# Designing a minibinder against a Myxococcota GAF domain

How do you grip a greasy helical surface with acids around its edge? That is the problem posed by this site on a GAF domain-containing protein from Myxococcota. Its leucines offer no side-chain hydrogen bonds, while the neighbouring aspartates and glutamates are costly to strip of water.

Target sequence: MRAALDGERDAVAIEATLACLLWETLVQTNWCGFYRRVGDRTLAVGPYQGTMGCLRIDFDRGVCGACARTHEVQLVPDVSRFPGHIACDDRTRSELVVPVVVGGELRAVLDLDSPHLAAFDRAEADLLVALVADVFAGATF

Starting minibinder: NEKARRRERQIESAAEGLRRQIDRMVAGGVDPGIVHVHEAVHTFLLPLLPAKRAARKRAEAAQ

Predicted complex (target, then binder):
């Protein structure tokens, strides 16, 4: 059942693989990738698919920052109604951010952007939380 | 609507293609950690398939 520790454990390799697969399967996205925690309260862009986005995001800003601060999924059906939203791509209308918490420590966030309103729902968010927990179990950051 | 139908077809196609890719990866001896990431994504897609929705709807109607 739990053979997740066999083989590749490097977080960057897992992030790149997952971003690629999610980009190919969640066609509603215009950005799909990771922001990695660098230092105490800063996220830096990691592996991603889509148009070049923000390079760095402070924990105090944006949907990704809210996810990083709270360790909770951020499901935002309309970014224009999200106080402090960072418009790294002005085509984005909705966003879903999933935290990567390993050993009680925030390591990264998975960020999904869409040009469509309410492109992600609670069922997808819950399934992505489970997916992230599974693939990053035992990962080396 | 038409967007929802397109998304359902895309999810179904992705799951089918991913199943075949995983089978080839396993047969080819691809790194098990990478195979696992692919399997996890396939598992993520299963509840979203139209066939799963239809089967659940039939089970509910039979109660």
């Amino acid at each position: 059942m739990r053979a997740a520790l066999d083989g590749e454990r490097d977080a960057v390799a897992i992030e790149a693989t997952l971003a690629c697969l999610l980009w190919e399967t969640l066609v509603q996205t215009n950005w799909c990738g990771f922001y990695r925690r660098v230092g105490d309260r800063t996220l830096a862009v990691g592996p991603y698919q889509g148009t070049m986005g923000c390079l760095r995001i402070d924990f105090d800003r944006g949907v990704c920052g809210a996810c990083a601060r709270t360790h909770e999924v951020q499901l935002v059906p309309d970014v224009s109604r999200f106080p402090g939203h960072i418009a790294c791509d002005d085509r984005t209308r909705s966003e879903l951010v999933v935290p990567v918490v390993v050993g009680g420590e925030l390591r990264a966030v998975l960020d999904l952007d869409s040009p469509h309103l309410a492109a992600f729902d609670r069922a997808e968010a819950d399934l992505l939380v489970a997916l992230v927990a599974d693939v990053f179990a035992g990962a080396t950051f | 609507n038409e967007k929802a139908r397109r998304r359902e077809r895309q999810i179904e196609s992705a799951a089918e293609g991913l199943r075949r890719q995983i089978d080839r990866m396993v047969a080819g001896g691809v790194d098990p950690g990478i195979v696992h990431v692919h399997e996890a994504v396939h598992t993520f897609l299963l509840p979203l398939l139209p066939a799963k929705r239809a089967a659940r709807k039939r089970a509910e109607a039979a109660q």

All structures and outcomes here are computed, and none has been checked by experiment.

The binder lays its second helix across the target's Thr17–Thr25 and Glu124–Val135 stretches, with further contacts from its first helix and connecting loop. Each trial mutates the best design so far, called the parent, and is compared with it.

## Trial 1: D31R and A40T

With D31R and A40T in place, the binder is predicted to fall far short of the parent, and no reliable pose emerges. The binder's loop residue Asp31 normally rests against target Gly7 and Glu8 and hydrogen-bonds to the Glu8 backbone. Its Ala40, in the second helix, just grazes target Leu131, Asp134 and Val135. Arginine could disrupt the loop contact and threonine could crowd the helix, but their effects cannot be separated.

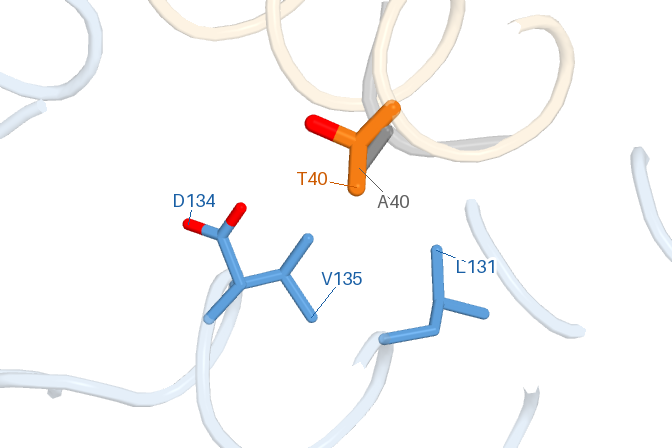
A40T, with the old side chain in gray, the new one in orange, and target Leu131, Asp134 and Val135 in blue. Dashes in these pictures mark polar contacts in a single prediction; the text goes by what most predictions agree on, which may be fewer bonds.

## Trial 2: L48P

The predicted verdict on L48P is a large loss. The parent's Leu48, in the second helix, lies against target Glu124 and Leu127, whereas the variant has no dependable pose. Proline lacks leucine's reach and cannot donate a backbone hydrogen bond. Placed directly after the binder's Pro47, it probably distorts the helix too.

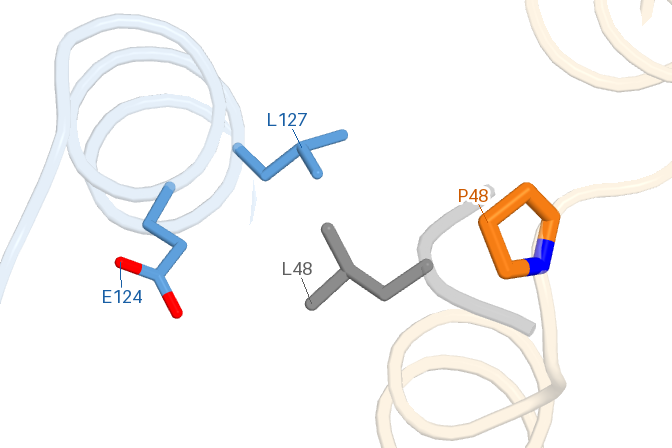
L48P near target Glu124 and Leu127, with the variant laid onto the parent's pose.

## Trial 3: A40W

As far as predicted binding goes, A40W is severely detrimental. The binder's Ala40 only brushes target Leu131, Asp134 and Val135, which might look like room to fill, yet tryptophan leaves the model unable to place the binder with confidence. The likely reading is that the helices pass too close here for an indole ring.

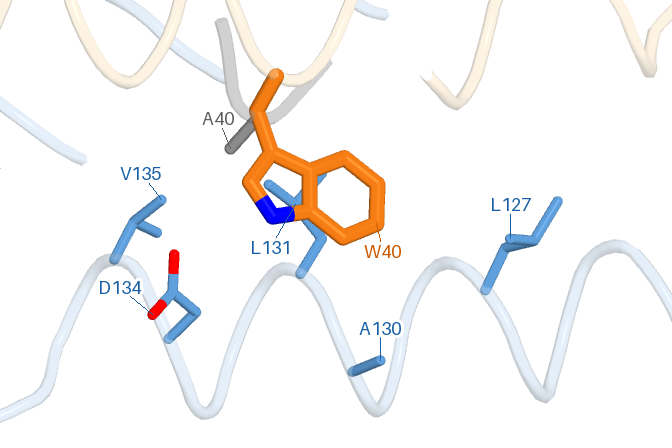
A40W beside target Leu127, Ala130, Leu131, Asp134 and Val135.

## Trial 4: L48E

The binder with L48E is a weaker predicted hit than the parent. Its Glu48 still touches target Glu124, but gives up leucine's contact with Leu127 and brings negative charge close to the target's Asp121 and Glu124. Repulsion and lost hydrophobic packing probably both contribute.

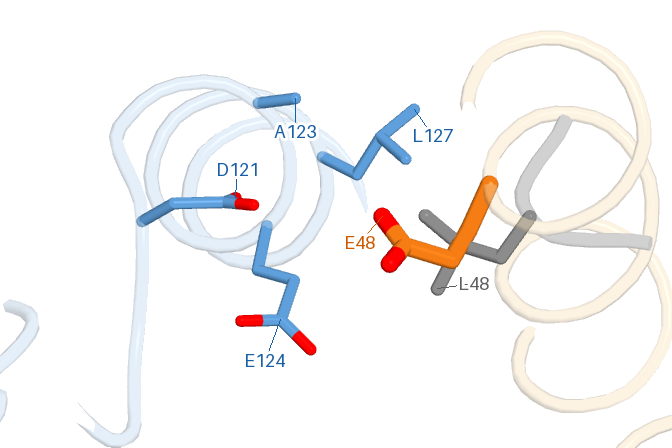
L48E with target Asp121, Ala123, Glu124 and Leu127.

## Trial 5: R7M

With R7M in place, the binder is predicted to outbind the parent by a wide margin. Arg7, in the binder's first helix, forms a salt bridge with target Glu124; methionine instead settles against target Gln28. The binder's Lys52 now pairs with target Asp121 and Glu124, and its Leu48 reaches target Ala123. Binder His36 loses its packing against target Asp134 but keeps the hydrogen bond.

Removing the arginine may free the acidic patch for a better-placed lysine. A salt bridge is therefore worth judging against whatever else could use the same partner. R7M becomes the parent.

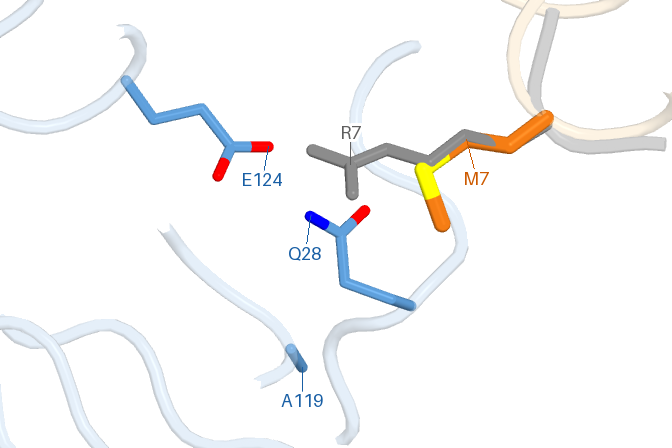
R7M with target Gln28, Ala119 and Glu124.

## Trial 6: F44I

For F44I, the computed verdict is a large loss. Phe44, midway along the binder's second helix, spans target Leu22, Leu26, Leu127, Leu128 and Leu131. Isoleucine holds only Leu127 and Leu131. Although binder Val41 picks up target Leu131, Met7 leaves target Gln28 and Leu48 leaves target Ala123. Hydrophobicity alone seems insufficient, since the shorter, branched side chain cannot cover the whole leucine cluster.

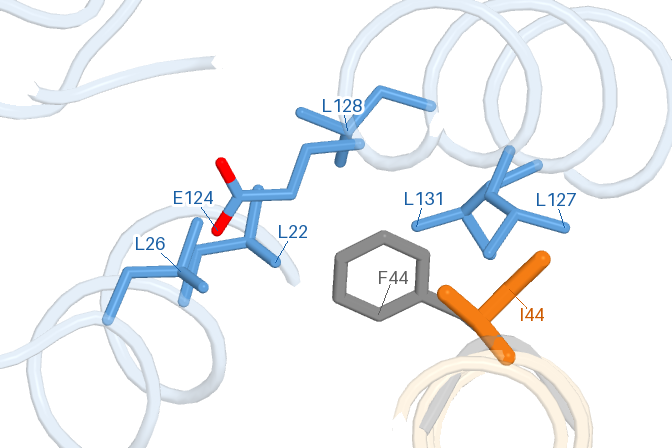
F44I among target Leu22, Leu26, Leu127, Leu128 and Leu131.

## Trial 7: F44I and L48I

Combining F44I with L48I is highly detrimental to predicted binding. The binder's Ile44 touches target Leu127, Leu128 and Leu131 but misses Leu22 and Leu26, and its Ile48 keeps target Glu124 and Leu127 but misses Ala123. Binder Val41 gains target Leu22 and Leu131, while Lys52 trades its salt bridge to target Asp121 for a hydrogen bond to the Ala119 backbone. F44I already causes a large loss alone, so all we learn about L48I is that it offers no rescue.

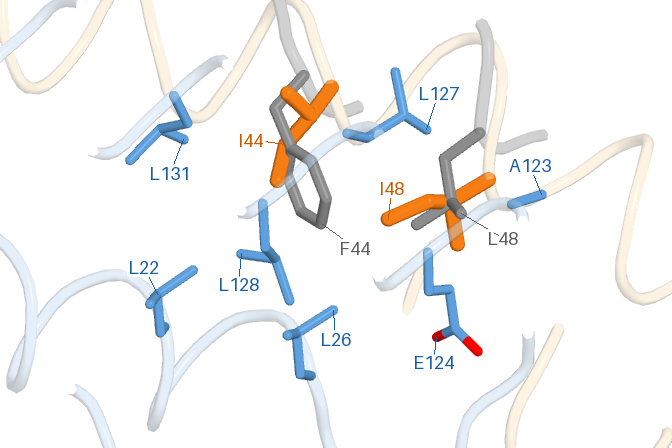
F44I and L48I with target Leu22, Leu26, Ala123, Glu124, Leu127, Leu128 and Leu131.

## Trial 8: P47E

The binder with P47E comes out as a stronger predicted hit than the parent. Proline and glutamate both lie against target Leu127, so the contacts do not explain the gain. One possibility is that restoring a backbone NH steadies the binder's second helix between Phe44 and Leu48, while glutamate's methylene groups preserve the packing. P47E is carried forward alongside R7M.

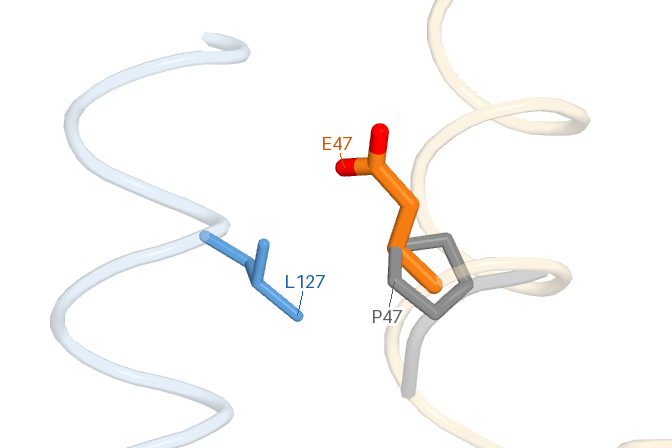
P47E beside target Leu127.

## Trial 9: K52F

With K52F in place, the binder is expected to underperform the parent badly. Phenylalanine rests against target Glu124 but cannot replace lysine's salt bridges to Asp121 and Glu124. The binder's Leu48 also loses target Ala123, although its Val41 gains target Leu131. This end of the helix appears to need charge pairing more than extra hydrophobic surface.

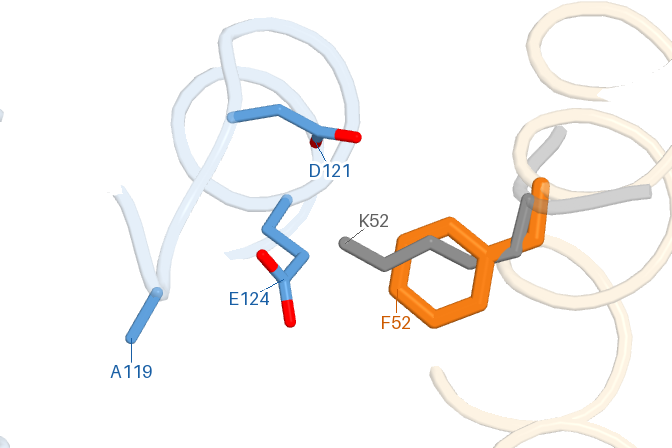
K52F near target Ala119, Asp121 and Glu124.

## Trial 10: V41A and K52L

V41A and K52L together give a large predicted loss. The binder's Ala41 touches target Leu21, just as valine does. Its Leu52, however, has no lasting target contact, so the salt bridges disappear, and Leu48 again loses target Ala123. The resemblance to K52F points toward the missing lysine, but the smaller side chain at binder position 41 could share the responsibility.

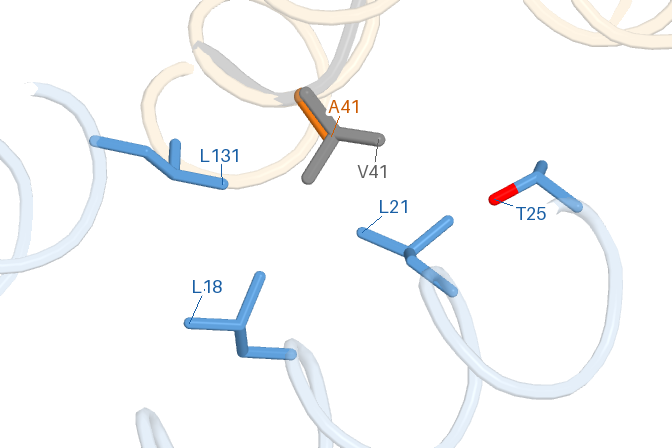
V41A with target Leu18, Leu21, Thr25 and Leu131.

## Trial 11: F44H and K52Q

For predicted binding, F44H with K52Q is very damaging, leaving no trustworthy pose. Histidine puts a smaller, polar ring where the binder's Phe44 meets the target leucines. Glutamine removes the charge that pairs with target Asp121 and Glu124. Either could be responsible, and this trial does not isolate them.

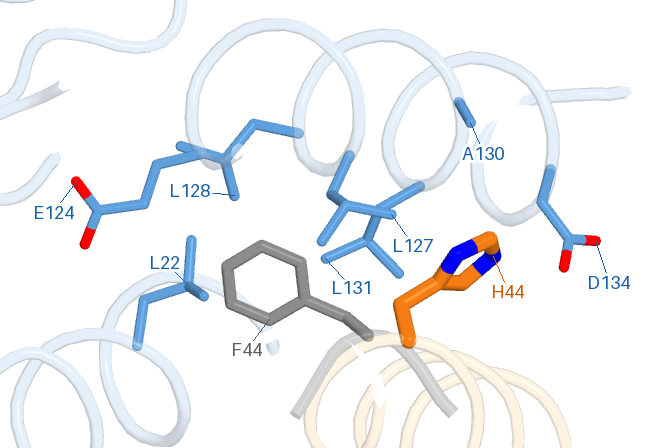
F44H with target Leu22, Glu124, Leu127, Leu128 and Leu131.

## Trial 12: Q21T

The binder with Q21T is predicted to be comparable to the parent. Neither glutamine nor threonine makes a sustained target contact from this position in the binder's first helix, which probably explains the tolerance. The parent keeps Gln21.

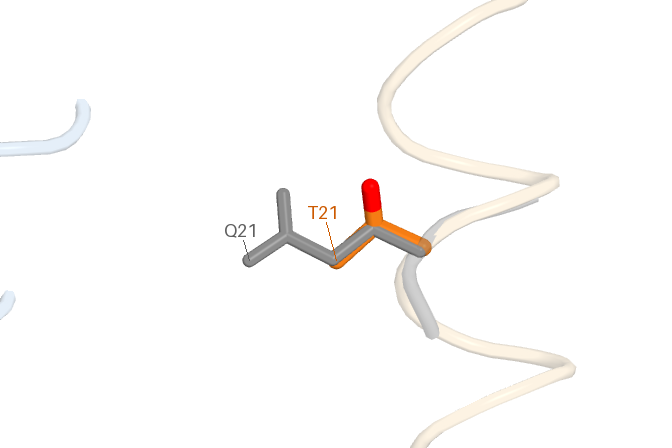
Q21T, with no target residue near enough to be drawn.

## Trial 13: H36N

With H36N in place, the binder appears to match the parent in predicted binding. His36, early in the binder's second helix, hydrogen-bonds to target Asp134, whereas asparagine finds no regular partner. Binder Val37 also loses target Val135. These contacts seem dispensable here, perhaps because water competes well for a hydrogen bond at the rim. The parent is unchanged.

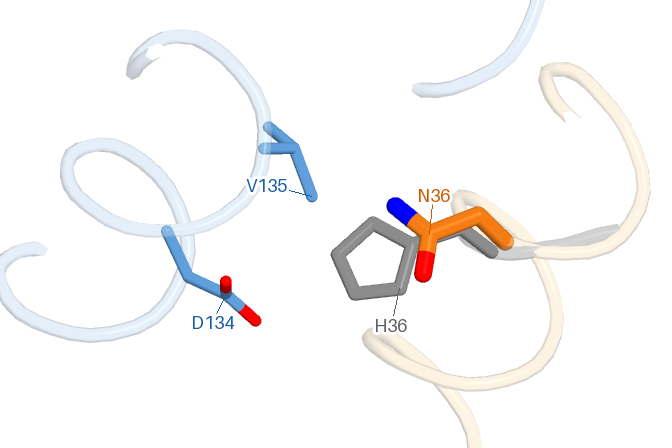
H36N beside target Asp134 and Val135.

## Trial 14: A51G

The modelled verdict on A51G is a large loss. The binder's Ala51 only skims target Ala123, and glycine makes no stable contact. The larger changes are next door: binder Lys52 loses its salt bridges to target Asp121 and Glu124, and Leu48 loses target Ala123, though Val41 gains target Leu131. Glycine's flexibility plausibly loosens the helical turn that positions Leu48 and Lys52. A residue can thus matter while hardly touching the target.

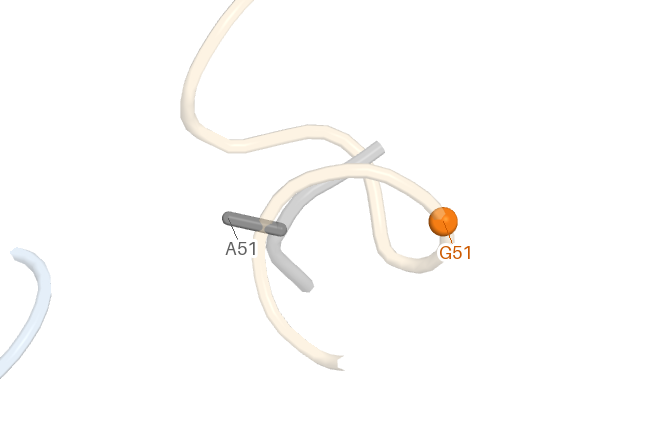
A51G, with the old binder laid onto the new pose and no target residue close enough to draw.

## Trial 15: V30E and P50E

As far as predicted binding goes, V30E with P50E is beneficial. Binder position 30 is in the loop and position 50 in the second helix, and neither holds a steady target contact before or after. Elsewhere, binder Ile34 gains target Thr17 and Val41 gains target Leu131. The Val41 contact also appears in several losing variants, so it is a poor explanation on its own.

Replacing another helical proline may help, as may swapping valine for a more water-friendly residue, but neither mutation is tested alone. Both join the parent.

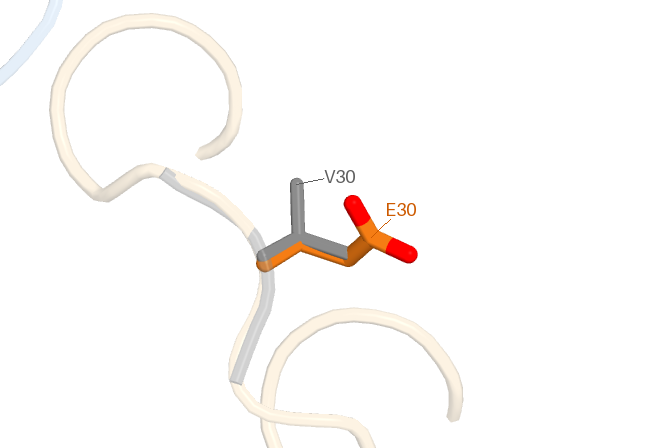
V30E, with no target residue within drawing range.

## Trial 16: V41I

The binder with V41I is a much weaker predicted hit than the parent. Its Val41 fits against target Leu21 and Leu131, while isoleucine contacts Leu18 and Leu21. Further back along the binder, Pro32 loses target Gly7, Ile34 loses target Thr17 and Val37 loses target Leu18. The extra carbon seems to wedge this part of the helix out of position, suggesting an already snug fit.

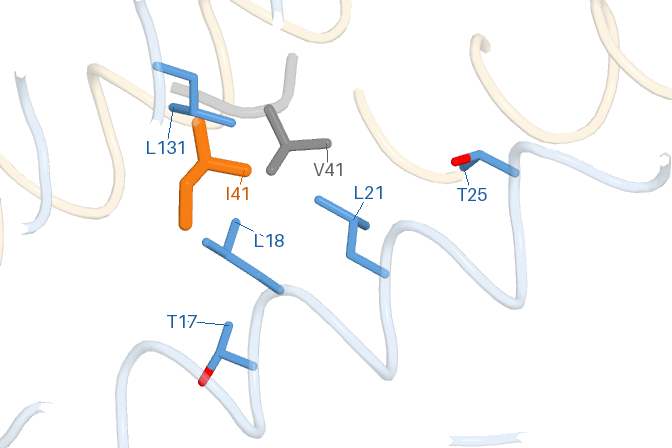
V41I among target Thr17, Leu18, Leu21, Thr25 and Leu131.

## Trial 17: F44Y

With F44Y in place, the binder is predicted to underperform the parent. Tyrosine retains target Leu127, Leu128 and Leu131 but loses Leu22 and Leu26. Binder Leu48 slips off target Ala123, while Lys52 adds packing against target Glu124. The hydroxyl is probably unwelcome among the leucines and shifts the ring. The loss is milder than with isoleucine, albeit in a different parent, which fits a preference for a large, flat, nonpolar group.

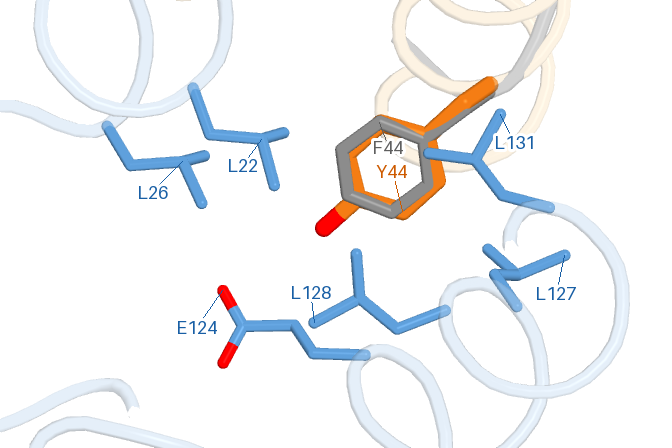
F44Y among target Leu22, Leu26, Leu127, Leu128 and Leu131.

## The final design

The best design comes from trial 15 and carries R7M, V30E, P47E and P50E. It has a confidently modelled interface and is predicted to bind far better than the starting minibinder.

Final sequence: NEKARRMERQIESAAEGLRRQIDRMVAGGEDPGIVHVHEAVHTFLLELLEAKRAARKRAEAAQ

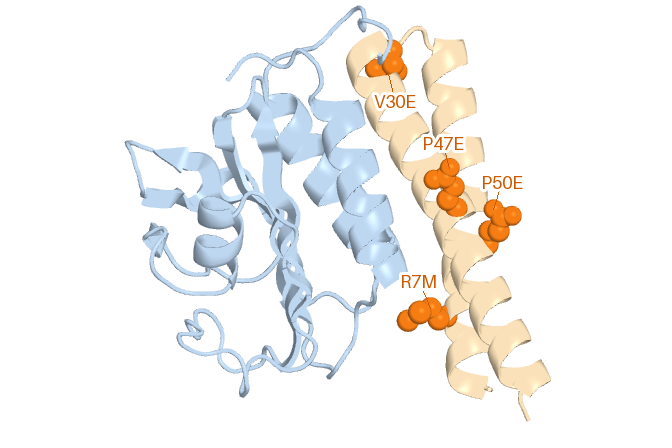
The final complex, with the target in pale blue, the binder in pale orange and side chains that differ from the start as orange spheres.

## What this target wants from a binder

The predictions favor a closely fitted hydrophobic helix face. Its centre is binder Phe44, bridging target Leu22 and Leu26 to Leu127, Leu128 and Leu131; isoleucine and tyrosine both cover less. Around it, the models prefer valine to isoleucine at binder position 41, a small alanine at 40, and leucine at 48 against target Ala123, Glu124 and Leu127. Binder Asp31, Pro32, Ile34, Val37, His38 and Leu45 extend the interface, as do Gln10 and Ala14, but none is tested individually.

At the target's Asp121 and Glu124, the predictions favor a positive charge delivered by binder Lys52, with methionine in place of a potentially competing arginine at position 7. They also favor a well-supported helix, with alanine at 51 and glutamate replacing proline at 47. Glutamates at binder positions 30 and 50 help as a pair, while positions 21 and 36 tolerate the swaps tried.

The changes they argue against are added bulk at binder positions 40 and 41, a smaller or more polar residue at 44, an acid or proline at 48, glycine at 51, and loss of the positive charge at 52.